# Mutating a minibinder against ribonucleotide reductase subunit alpha

The target is ribonucleotide reductase subunit alpha from Alteromonadales, possibly a single domain of it.

Target sequence: MSKFQELLTMSRYQPEPVKLLMLFTKANVESASNDVNKGFIEPVMCVDKLPNELSDYEALCKEADVINPDWDLVFLTSINADVDSSIIDKSMKSMVSDVQTGKNTSMYVVLDRQDNLVELVGS

Starting binder sequence: MKKAKTEEEAREKLLELADDEEFRSVMPPLGEKDGDFYFIALRKSGSLVLVRYDVDDNEFVIVADADDDDEEPFKRFRYKQ

In silico complex, binder last:
């Protein structure tokens, strides 16, 4: 099963309405070893969607490519769907800051274009 | 023991109860149902789960599990210093 589909399934099981926050990022790899890419991550675009607005990961990636194809990783988190837009905007800004600083990474699921889980390691 | 009153407090309690080795990620909670808090979490084995934190008993239960354990579930990325 797709990791993206697993996430959608869990979000539908939540007792309160869920909105997914997805930050598309460019991973600028400066070195690579056998198991580790190393570099920095640049935010590109952020979207919020209800689970019923999403189908599969391929469709999501195609939609993102129409807007801007220059991305490698998606950071995913969730928020209560009933919050107002100011709270959504604040959460998105927090995601951008977290990605740029490498902090609070335990709040996110990170996927590459091939629906593989990505672990962010500090040094 | 002081009971968690907020989503943030519940997440902190969940993280304290779950050994540092159990979850790779715990998403922000979305609110409560019947006094308990629900979290989407990613196990270090690579499976996604729905976790219920039981406020009264200060424990957690896996209430849904995608059951996708892998030997090497993650590709790794290291931030540049």
């Amino acid at each position: 099963m797709s990791k993206f589909q697993e996430l959608l399934t869990m979000s539908r099981y939540q007792p309160e309405p869920v909105k997914l926050l997805m930050l598309f990022t460019k991973a600028n790899v400066e070195s690579a070893s056998n198991d580790v890419n190393k570099g920095f991550i640049e935010p590109v675009m952020c979207v919020d969607k209800l689970p019923n607005e999403l189908s599969d990961y391929e469709a999501l990636c195609k939609e993102a490519d129409v807007i801007n194809p220059d991305w490698d990783l998606v950071f995913l988190t969730s928020i209560n769907a009933d919050v107002d837009s100011s709270i959504i905007d604040k959460s998105m800004k927090s995601m951008v800051s977290d990605v740029q600083t490498g902090k609070n990474t335990s709040m996110y699921v990170v996927l590459d274009r091939q629906d593989n889980l990505v672990e962010l390691v500090g040094s | 023991m002081k009971k968690a009153k907020t989503e943030e407090e519940a997440r902190e309690k969940l993280l304290e109860l779950a050994d540092d080795e159990e979850f790779r990620s715990v998403m922000p909670p979305l609110g409560e149902k019947d006094g308990d808090f629900y979290f989407i979490a990613l196990r270090k084995s690579g499976s996604l789960v729905l976790v219920r934190y039981d406020v009264d008993d200060n424990e957690f239960v896996i209430v849904a599990d995608a059951d996708d354990d892998d030997e090497e579930p993650f590709k790794r990325f290291r931030y540049k210093q």

All structures and binding outcomes here come from computational prediction, not measurement.

## Mutant 1: F77K

F77K, in the binder's sixth strand, is predicted to bind worse than the starting design, which remains the reference. Phe77 lies against target Ala27, Asn37, Gly39, Phe40, Ile41 and Leu120, while its backbone hydrogen-bonds to target Glu119 and Val121. Lys77 holds none of these contacts, and nearby binder Lys75 loses its salt bridge to target Asp112. A flexible, charged side chain probably suits this largely nonpolar site poorly.

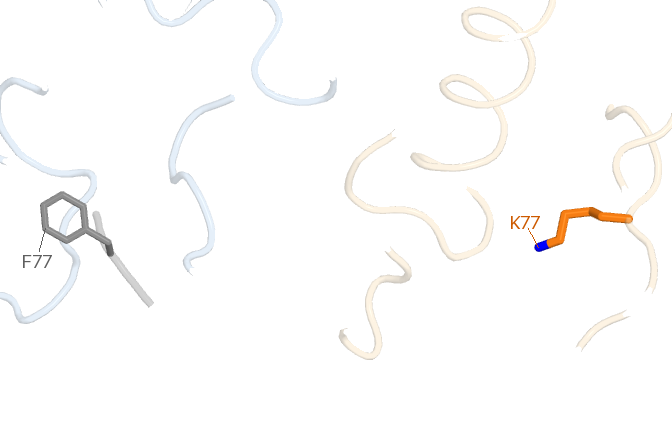
F77K with the old binder overlaid on the new pose, the old side chain gray and the new one orange; target residues, blue in close-ups, are too distant to appear here. Each close-up shows one of several predicted models, with close polar atoms joined by dashes; the text follows the consensus of the predictions, so the two can differ.

## Mutant 2: L48F

L48F, in the fourth strand, is predicted to bind better. Leu48 touches target Glu6 and Leu7. Phe48 keeps both and also reaches target Lys3, Val109 and Leu117, so the larger ring plausibly fills space between a target helix and the hydrophobic residues beside it. Elsewhere, binder Arg76 gains a salt bridge to target Glu119. This mutant becomes the reference.

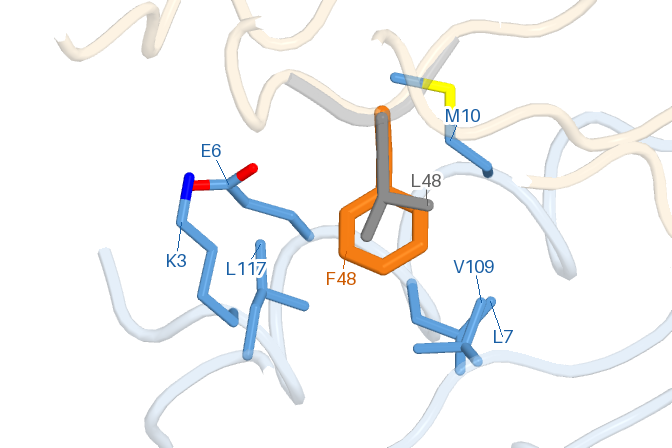
L48F with target Lys3, Glu6, Leu7, Met10, Val109 and Leu117.

## Mutant 3: K80N

K80N, in the C-terminal loop, leaves predicted binding about the same. The salt bridge from Lys80 to target Glu30 gives way to hydrogen bonds from Asn80 to target Glu30 and Ser123, and the backbone bond to target Gly39 survives. One set of polar contacts appears to substitute for another. The reference keeps Lys80.

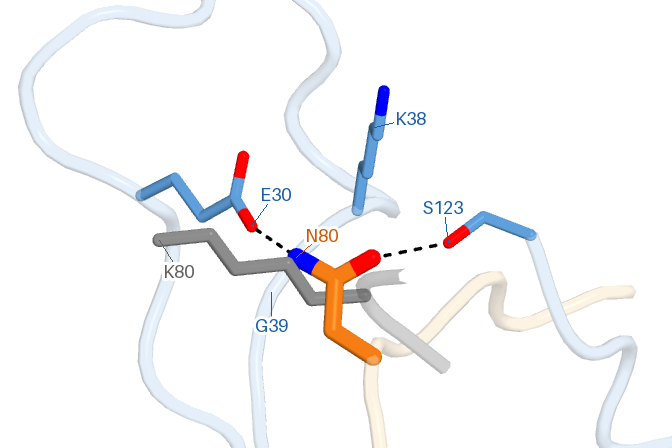
K80N with target Glu30, Lys38, Gly39 and Ser123.

## Mutant 4: F77E

With F77E in the sixth strand, the design is predicted to bind far worse. Glu77 retains neither the ring's packing nor the backbone bonds to target Glu119 and Val121. Contacts also go elsewhere, including that of binder Phe48 with target Leu117. Burying a carboxylate among nonpolar groups is costly, which may explain why the residue disengages. The mutation is dropped.

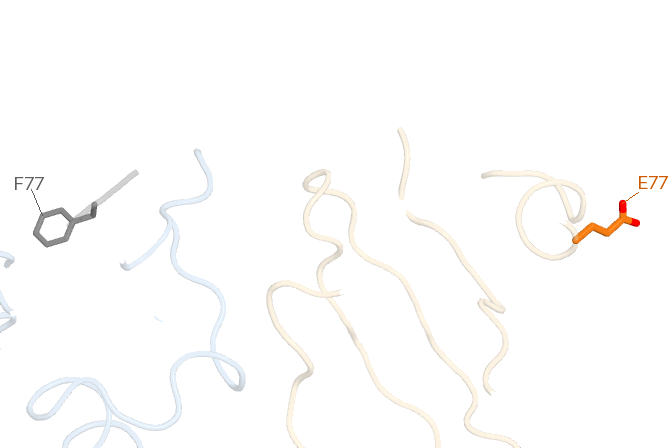
F77E with the old binder overlaid on the new pose and no target residue near enough to draw.

## Mutant 5: R24L, M27L and R78E

R24L in the first strand, M27L in the following loop and R78E in the sixth strand are together predicted to bind better. Leu24 still rests against target Glu119, although the arginine's salt bridge is gone. Leu27 keeps the methionine's contacts with target Thr77 and Val109, and trades target Leu7 and Leu76 for Tyr108.

Glu78, like Arg78, pairs its backbone with target Asn37 and Gly39 and touches target Lys38 and Val121. A negative charge may sit more comfortably beside that lysine, but no single mutation can be given the credit. All three enter the reference.

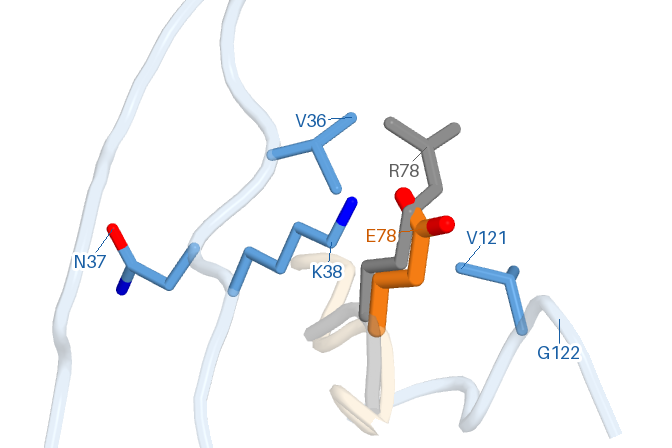
R78E with target Val36, Asn37, Lys38, Val121 and Gly122.

## Mutant 6: V26I

Predicted binding is essentially unchanged by V26I, in the first strand. Both residues meet target Ser106 through a hydrogen bond between backbones, so the extra carbon seems to have little to contribute. Val26 stays.

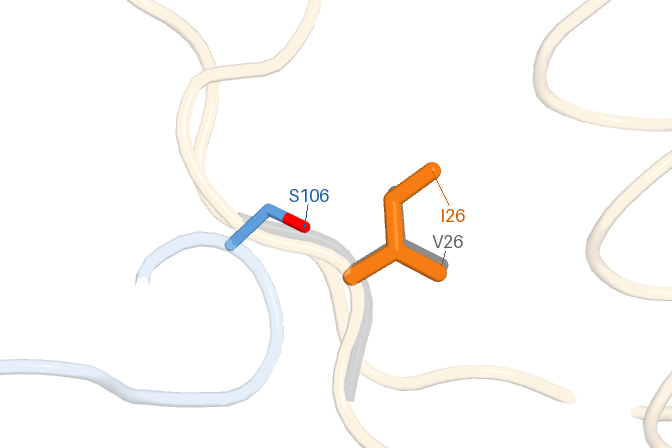
V26I with target Ser106.

## Mutant 7: F77L

The sixth-strand mutant F77L is predicted to bind far worse. Leu77 preserves the backbone bonds to target Glu119 and Val121, but of the ring's packing partners only target Leu120 remains. Next door, binder Arg76 loses its contact with target Val36 and its backbone pairing with target Asn37. Hydrophobicity alone seems insufficient: the site probably needs the ring's breadth to engage the target strands on both sides. The reference keeps Phe77.

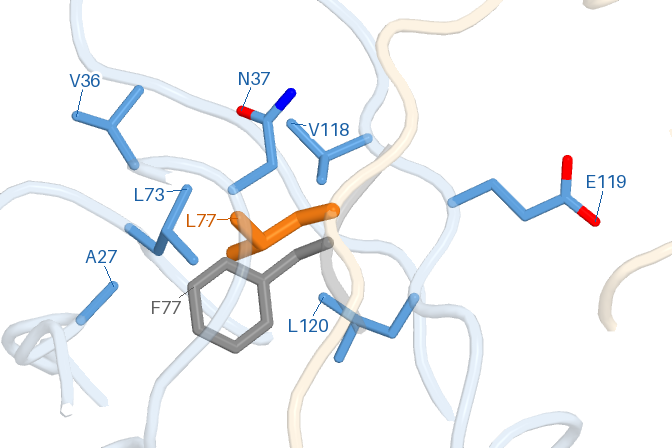
F77L with target Ala27, Val36, Asn37, Leu73, Val118, Glu119 and Leu120.

## Mutant 8: K80E

K80E reverses a charge in the C-terminal loop and is predicted to bind about as well as the reference. The salt bridge to target Glu30 becomes a close approach of like charges, yet Glu80 keeps the backbone bond to target Gly39 and lies against target Lys38. The salt bridge may be worth little so near the chain's end, or that lysine may offset the repulsion. The mutation is not kept.

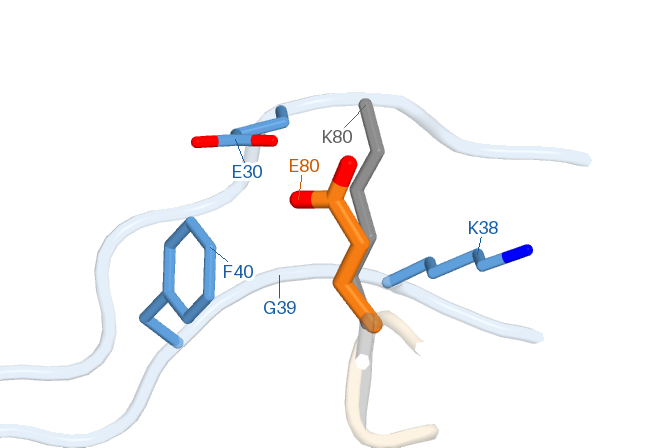
K80E with target Glu30, Lys38, Gly39 and Phe40.

## Mutant 9: K75F

K75F, in the sixth strand, is predicted to bind worse. Phe75 keeps the contact with target Asn116 and the backbone bonds to target Leu117 and Glu119, but cannot replace the salt bridge to target Asp112. An aromatic ring is probably a poorer match for this polar spot. Binder Asp68 also loses its hold on target Lys3, so the cause may not be purely local. Lys75 stays.

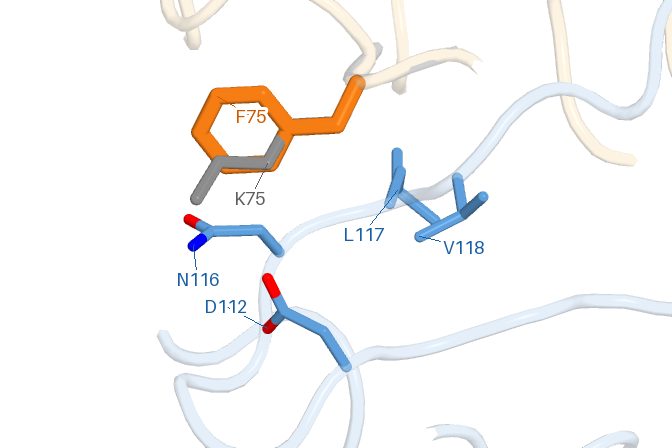
K75F with target Asp112, Asn116, Leu117 and Val118.

## Mutant 10: L27Y

Predicted binding is worse with L27Y, in the loop after the first strand. Tyr27 still touches target Tyr108 and Val109, and exchanges target Thr77 for Met107. Binder Arg11 loses its hydrogen bonds to target Ser106, and binder Ser25 switches from the backbone of target Tyr108 to that of Ser106. The bulkier ring may be disturbing this polar network. The reference keeps Leu27.

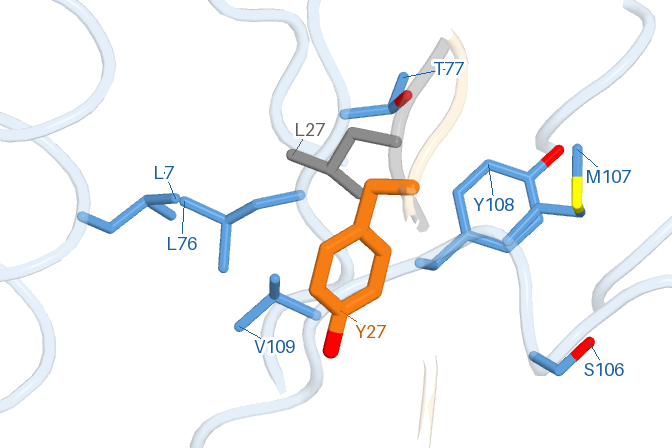
L27Y with target Leu7, Leu76, Thr77, Ser106, Met107, Tyr108 and Val109.

## Mutant 11: L24V, K33M and F77D

Combining L24V, K33M and F77D, in the first, second and sixth strands, gives a design predicted to bind far worse. The pose shifts. Val24 leaves target Glu119 and only grazes target Ser106, Met33 touches target Pro15 as the lysine does, and Asp77 has no stable partner. Given the earlier results at position 77, loss of the ring is the likeliest cause, though this mutant does not separate the three. None is kept.

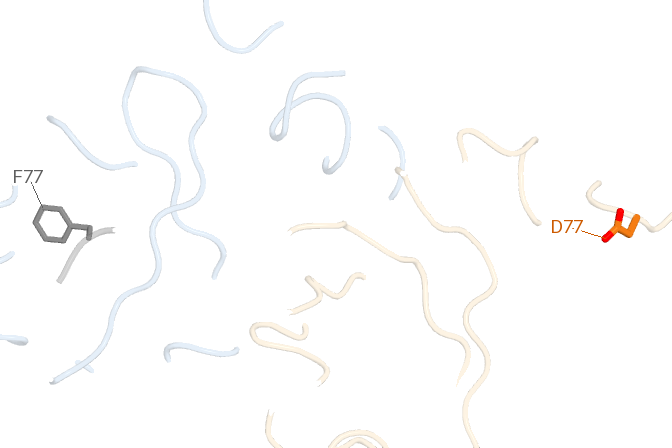
F77D with the old binder overlaid on the new pose and no target residue within drawing range.

## Mutant 12: V26P, K33D and F77E

V26P, K33D and F77E, also in the first, second and sixth strands, are together predicted to bind far worse. Pro26 loses the backbone bond to target Ser106, as might be expected of a residue with no amide hydrogen. Asp33 still touches target Pro15, while Glu77 disengages and the binder moves on the target. F77E alone already carries a large predicted penalty, so the cost of the other two is unclear. The reference is unchanged.

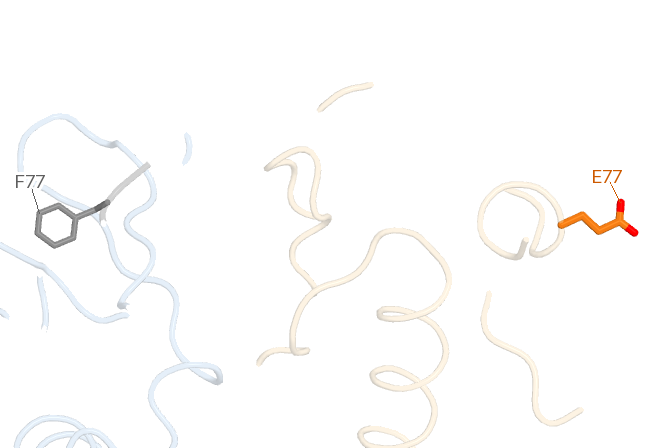
F77E with the old binder superposed on the new pose; no target residue is close enough to show.

## Mutant 13: L30A

L30A, in the loop before the second strand, is predicted to bind better. Leu30 lies against target Val18, Ser78 and Ile79, whereas Ala30 only brushes target Glu16, so its own contacts do not explain the gain. Its neighbours change too: the backbone of binder Pro28 gains a hydrogen bond to target Ser78, and binder Leu27 trades target Thr77 for Met107. A smaller side chain may let the loop settle more favorably. This mutant becomes the reference.

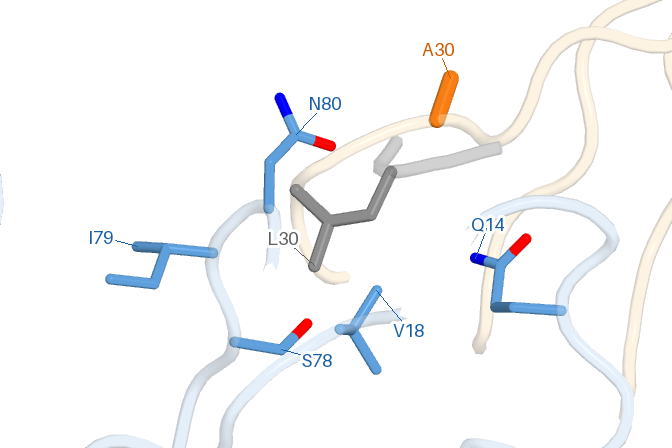
L30A with target Gln14, Val18, Ser78, Ile79 and Asn80.

## Mutant 14: P73W

With P73W, in the loop before the sixth strand, the design is predicted to bind worse. Pro73 makes only glancing contact with target Leu117, and Trp73 finds no lasting contact despite its size. Backbone hydrogen bonds from binder Asp68 to target Lys3 and from binder Tyr79 to target Val121 disappear, although binder Glu72 gains a salt bridge to that lysine. Proline's rigidity may help position the flanking segments. Pro73 stays.

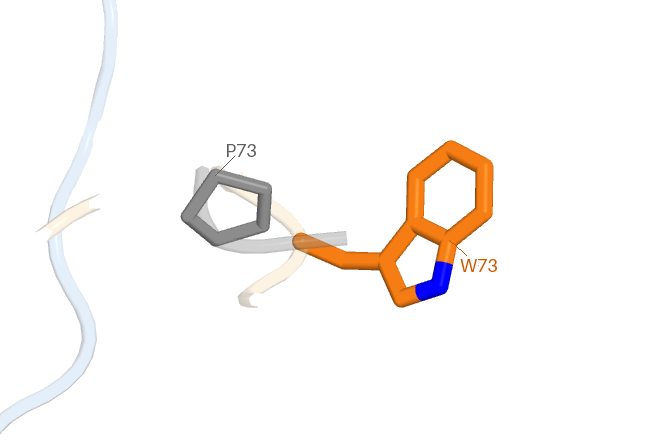
P73W, with no target residue near enough to draw.

## Mutant 15: F77D

On its own, the sixth-strand mutation F77D is predicted to bind far worse. Asp77 loses the phenylalanine's packing and backbone pairing, and the pose shifts. A short, charged side chain presumably can neither fill the site nor tolerate burial there. This supports the idea that F77D could account for the outcome of mutant 11. The mutation is dropped.

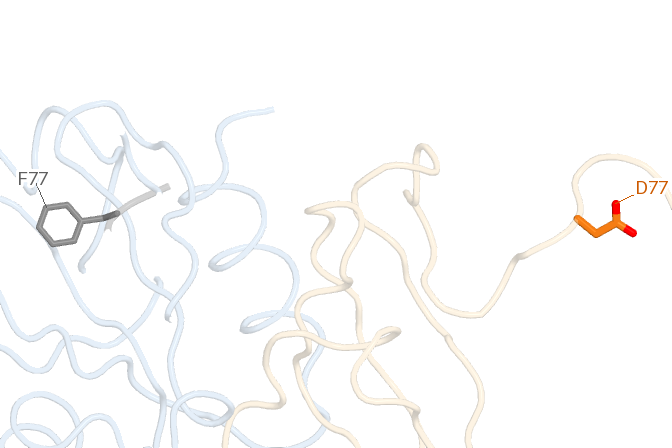
F77D with the old binder superposed on the new pose and no target residue close enough to appear.

## Mutant 16: R76K

R76K, in the sixth strand, makes no appreciable difference to predicted binding. Lys76 reproduces the arginine's contact with target Val36 and its backbone pairing with target Asn37. Either long, positive side chain seems adequate, and the reference keeps Arg76.

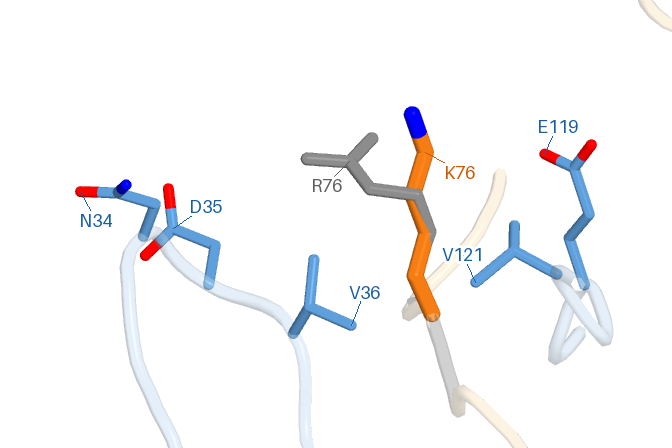
R76K with target Asn34, Asp35, Val36, Glu119 and Val121.

## Mutant 17: P28T, P73F and Y79T

The loop mutations P28T and P73F, combined with Y79T in the sixth strand, are predicted to bind far worse. Thr28 keeps the backbone bond to target Ser78 but loses the proline's contact with target Met107. Phe73 has no steady partner.

Tyr79 lies against target Ile41, Val99, Gly102 and Leu120 and hydrogen-bonds to the backbones of target Val99 and Val121. Thr79 does none of this, and the binder changes pose. Losing two loop-stiffening prolines and losing the ring could each contribute. None of the mutations is kept.

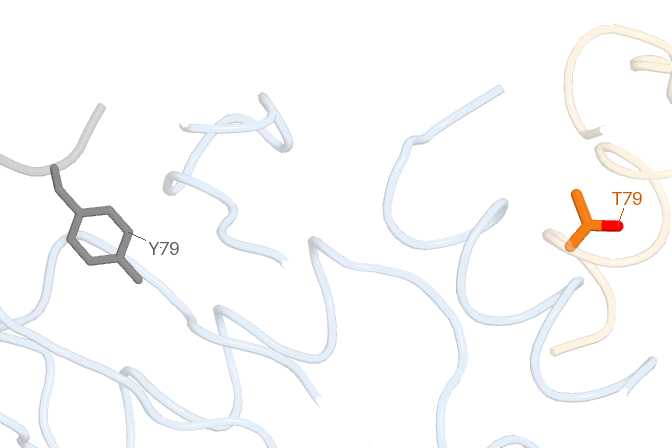
Y79T with the old binder overlaid on the new pose; no target residue lies near enough to draw.

## Mutant 18: E32R, D68N and Y79N

E32R in the second strand, D68N in the loop after the fifth and Y79N in the sixth together leave predicted binding about level. Arg32 keeps the backbone bond to target Glu16. Asn68 gives up the salt bridge to target Lys3, but replaces a like-charge approach to target Glu6 with a hydrogen bond.

Asn79 retains only the contact with target Ile41, and binder Phe77 loses touch with target Phe40 and Leu120. Either the tyrosine matters less than its contacts suggest, or the other mutations compensate, perhaps by easing repulsion from the target's glutamates. The reference is unchanged.

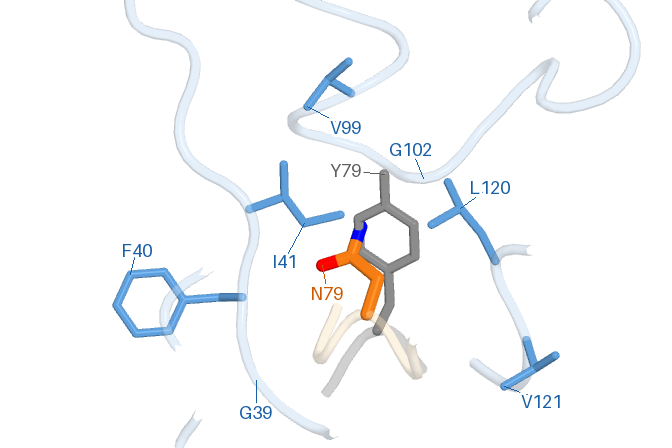
Y79N with target Gly39, Phe40, Ile41, Val99, Gly102, Leu120 and Val121.

## Final design

The best design is mutant 13, which carries R24L, M27L, L30A, L48F and R78E. It is predicted to bind far better than the starting design, and its interface is modelled with confidence.

Final sequence: MKKAKTEEEAREKLLELADDEEFLSVLPPAGEKDGDFYFIALRKSGSFVLVRYDVDDNEFVIVADADDDDEEPFKRFEYKQ

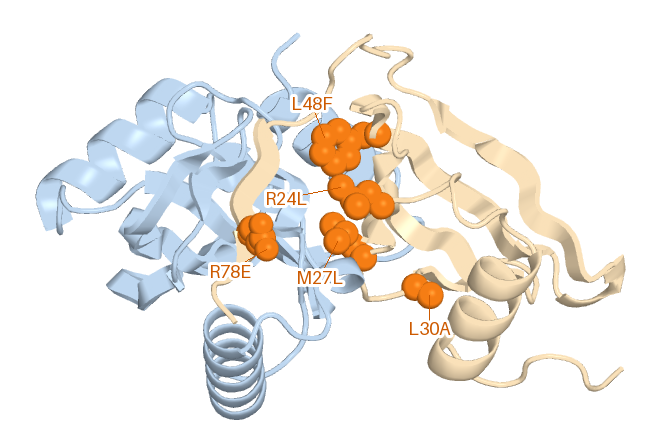
The whole final complex, with the target pale blue, the binder pale orange and side chains that differ from the start as orange spheres.

## What this target wants from a binder

The predictions favor a binder strand, running through positions 75 to 79, whose backbone pairs with target Asn37 and Gly39 on one side and Leu117, Glu119 and Val121 on the other. Phe77 is its anchor: lysine is predicted to bind worse there, and glutamate, aspartate and even leucine far worse. Lysine is favored over phenylalanine at binder position 75, although its salt bridge is absent from the final model. Binder Tyr79 packs broadly, but asparagine is tolerated there in one combination.

Away from that strand, the predictions favor phenylalanine over leucine at binder position 48, where it spans target Leu7, Val109 and Leu117. The loop after the binder's first strand does better with less bulk: leucine over tyrosine at 27, and alanine over leucine at 30. Binder Leu24 and Glu78 are supported only as a set with Leu27.

Conservative swaps at binder positions 26 and 76, and changes of charge at 80, preserve the backbone bonds and barely alter predicted binding. The changes to avoid, by these predictions, are removing the ring at 77, putting an aromatic residue at 27 or 75, and replacing Pro73 with a bulky side chain.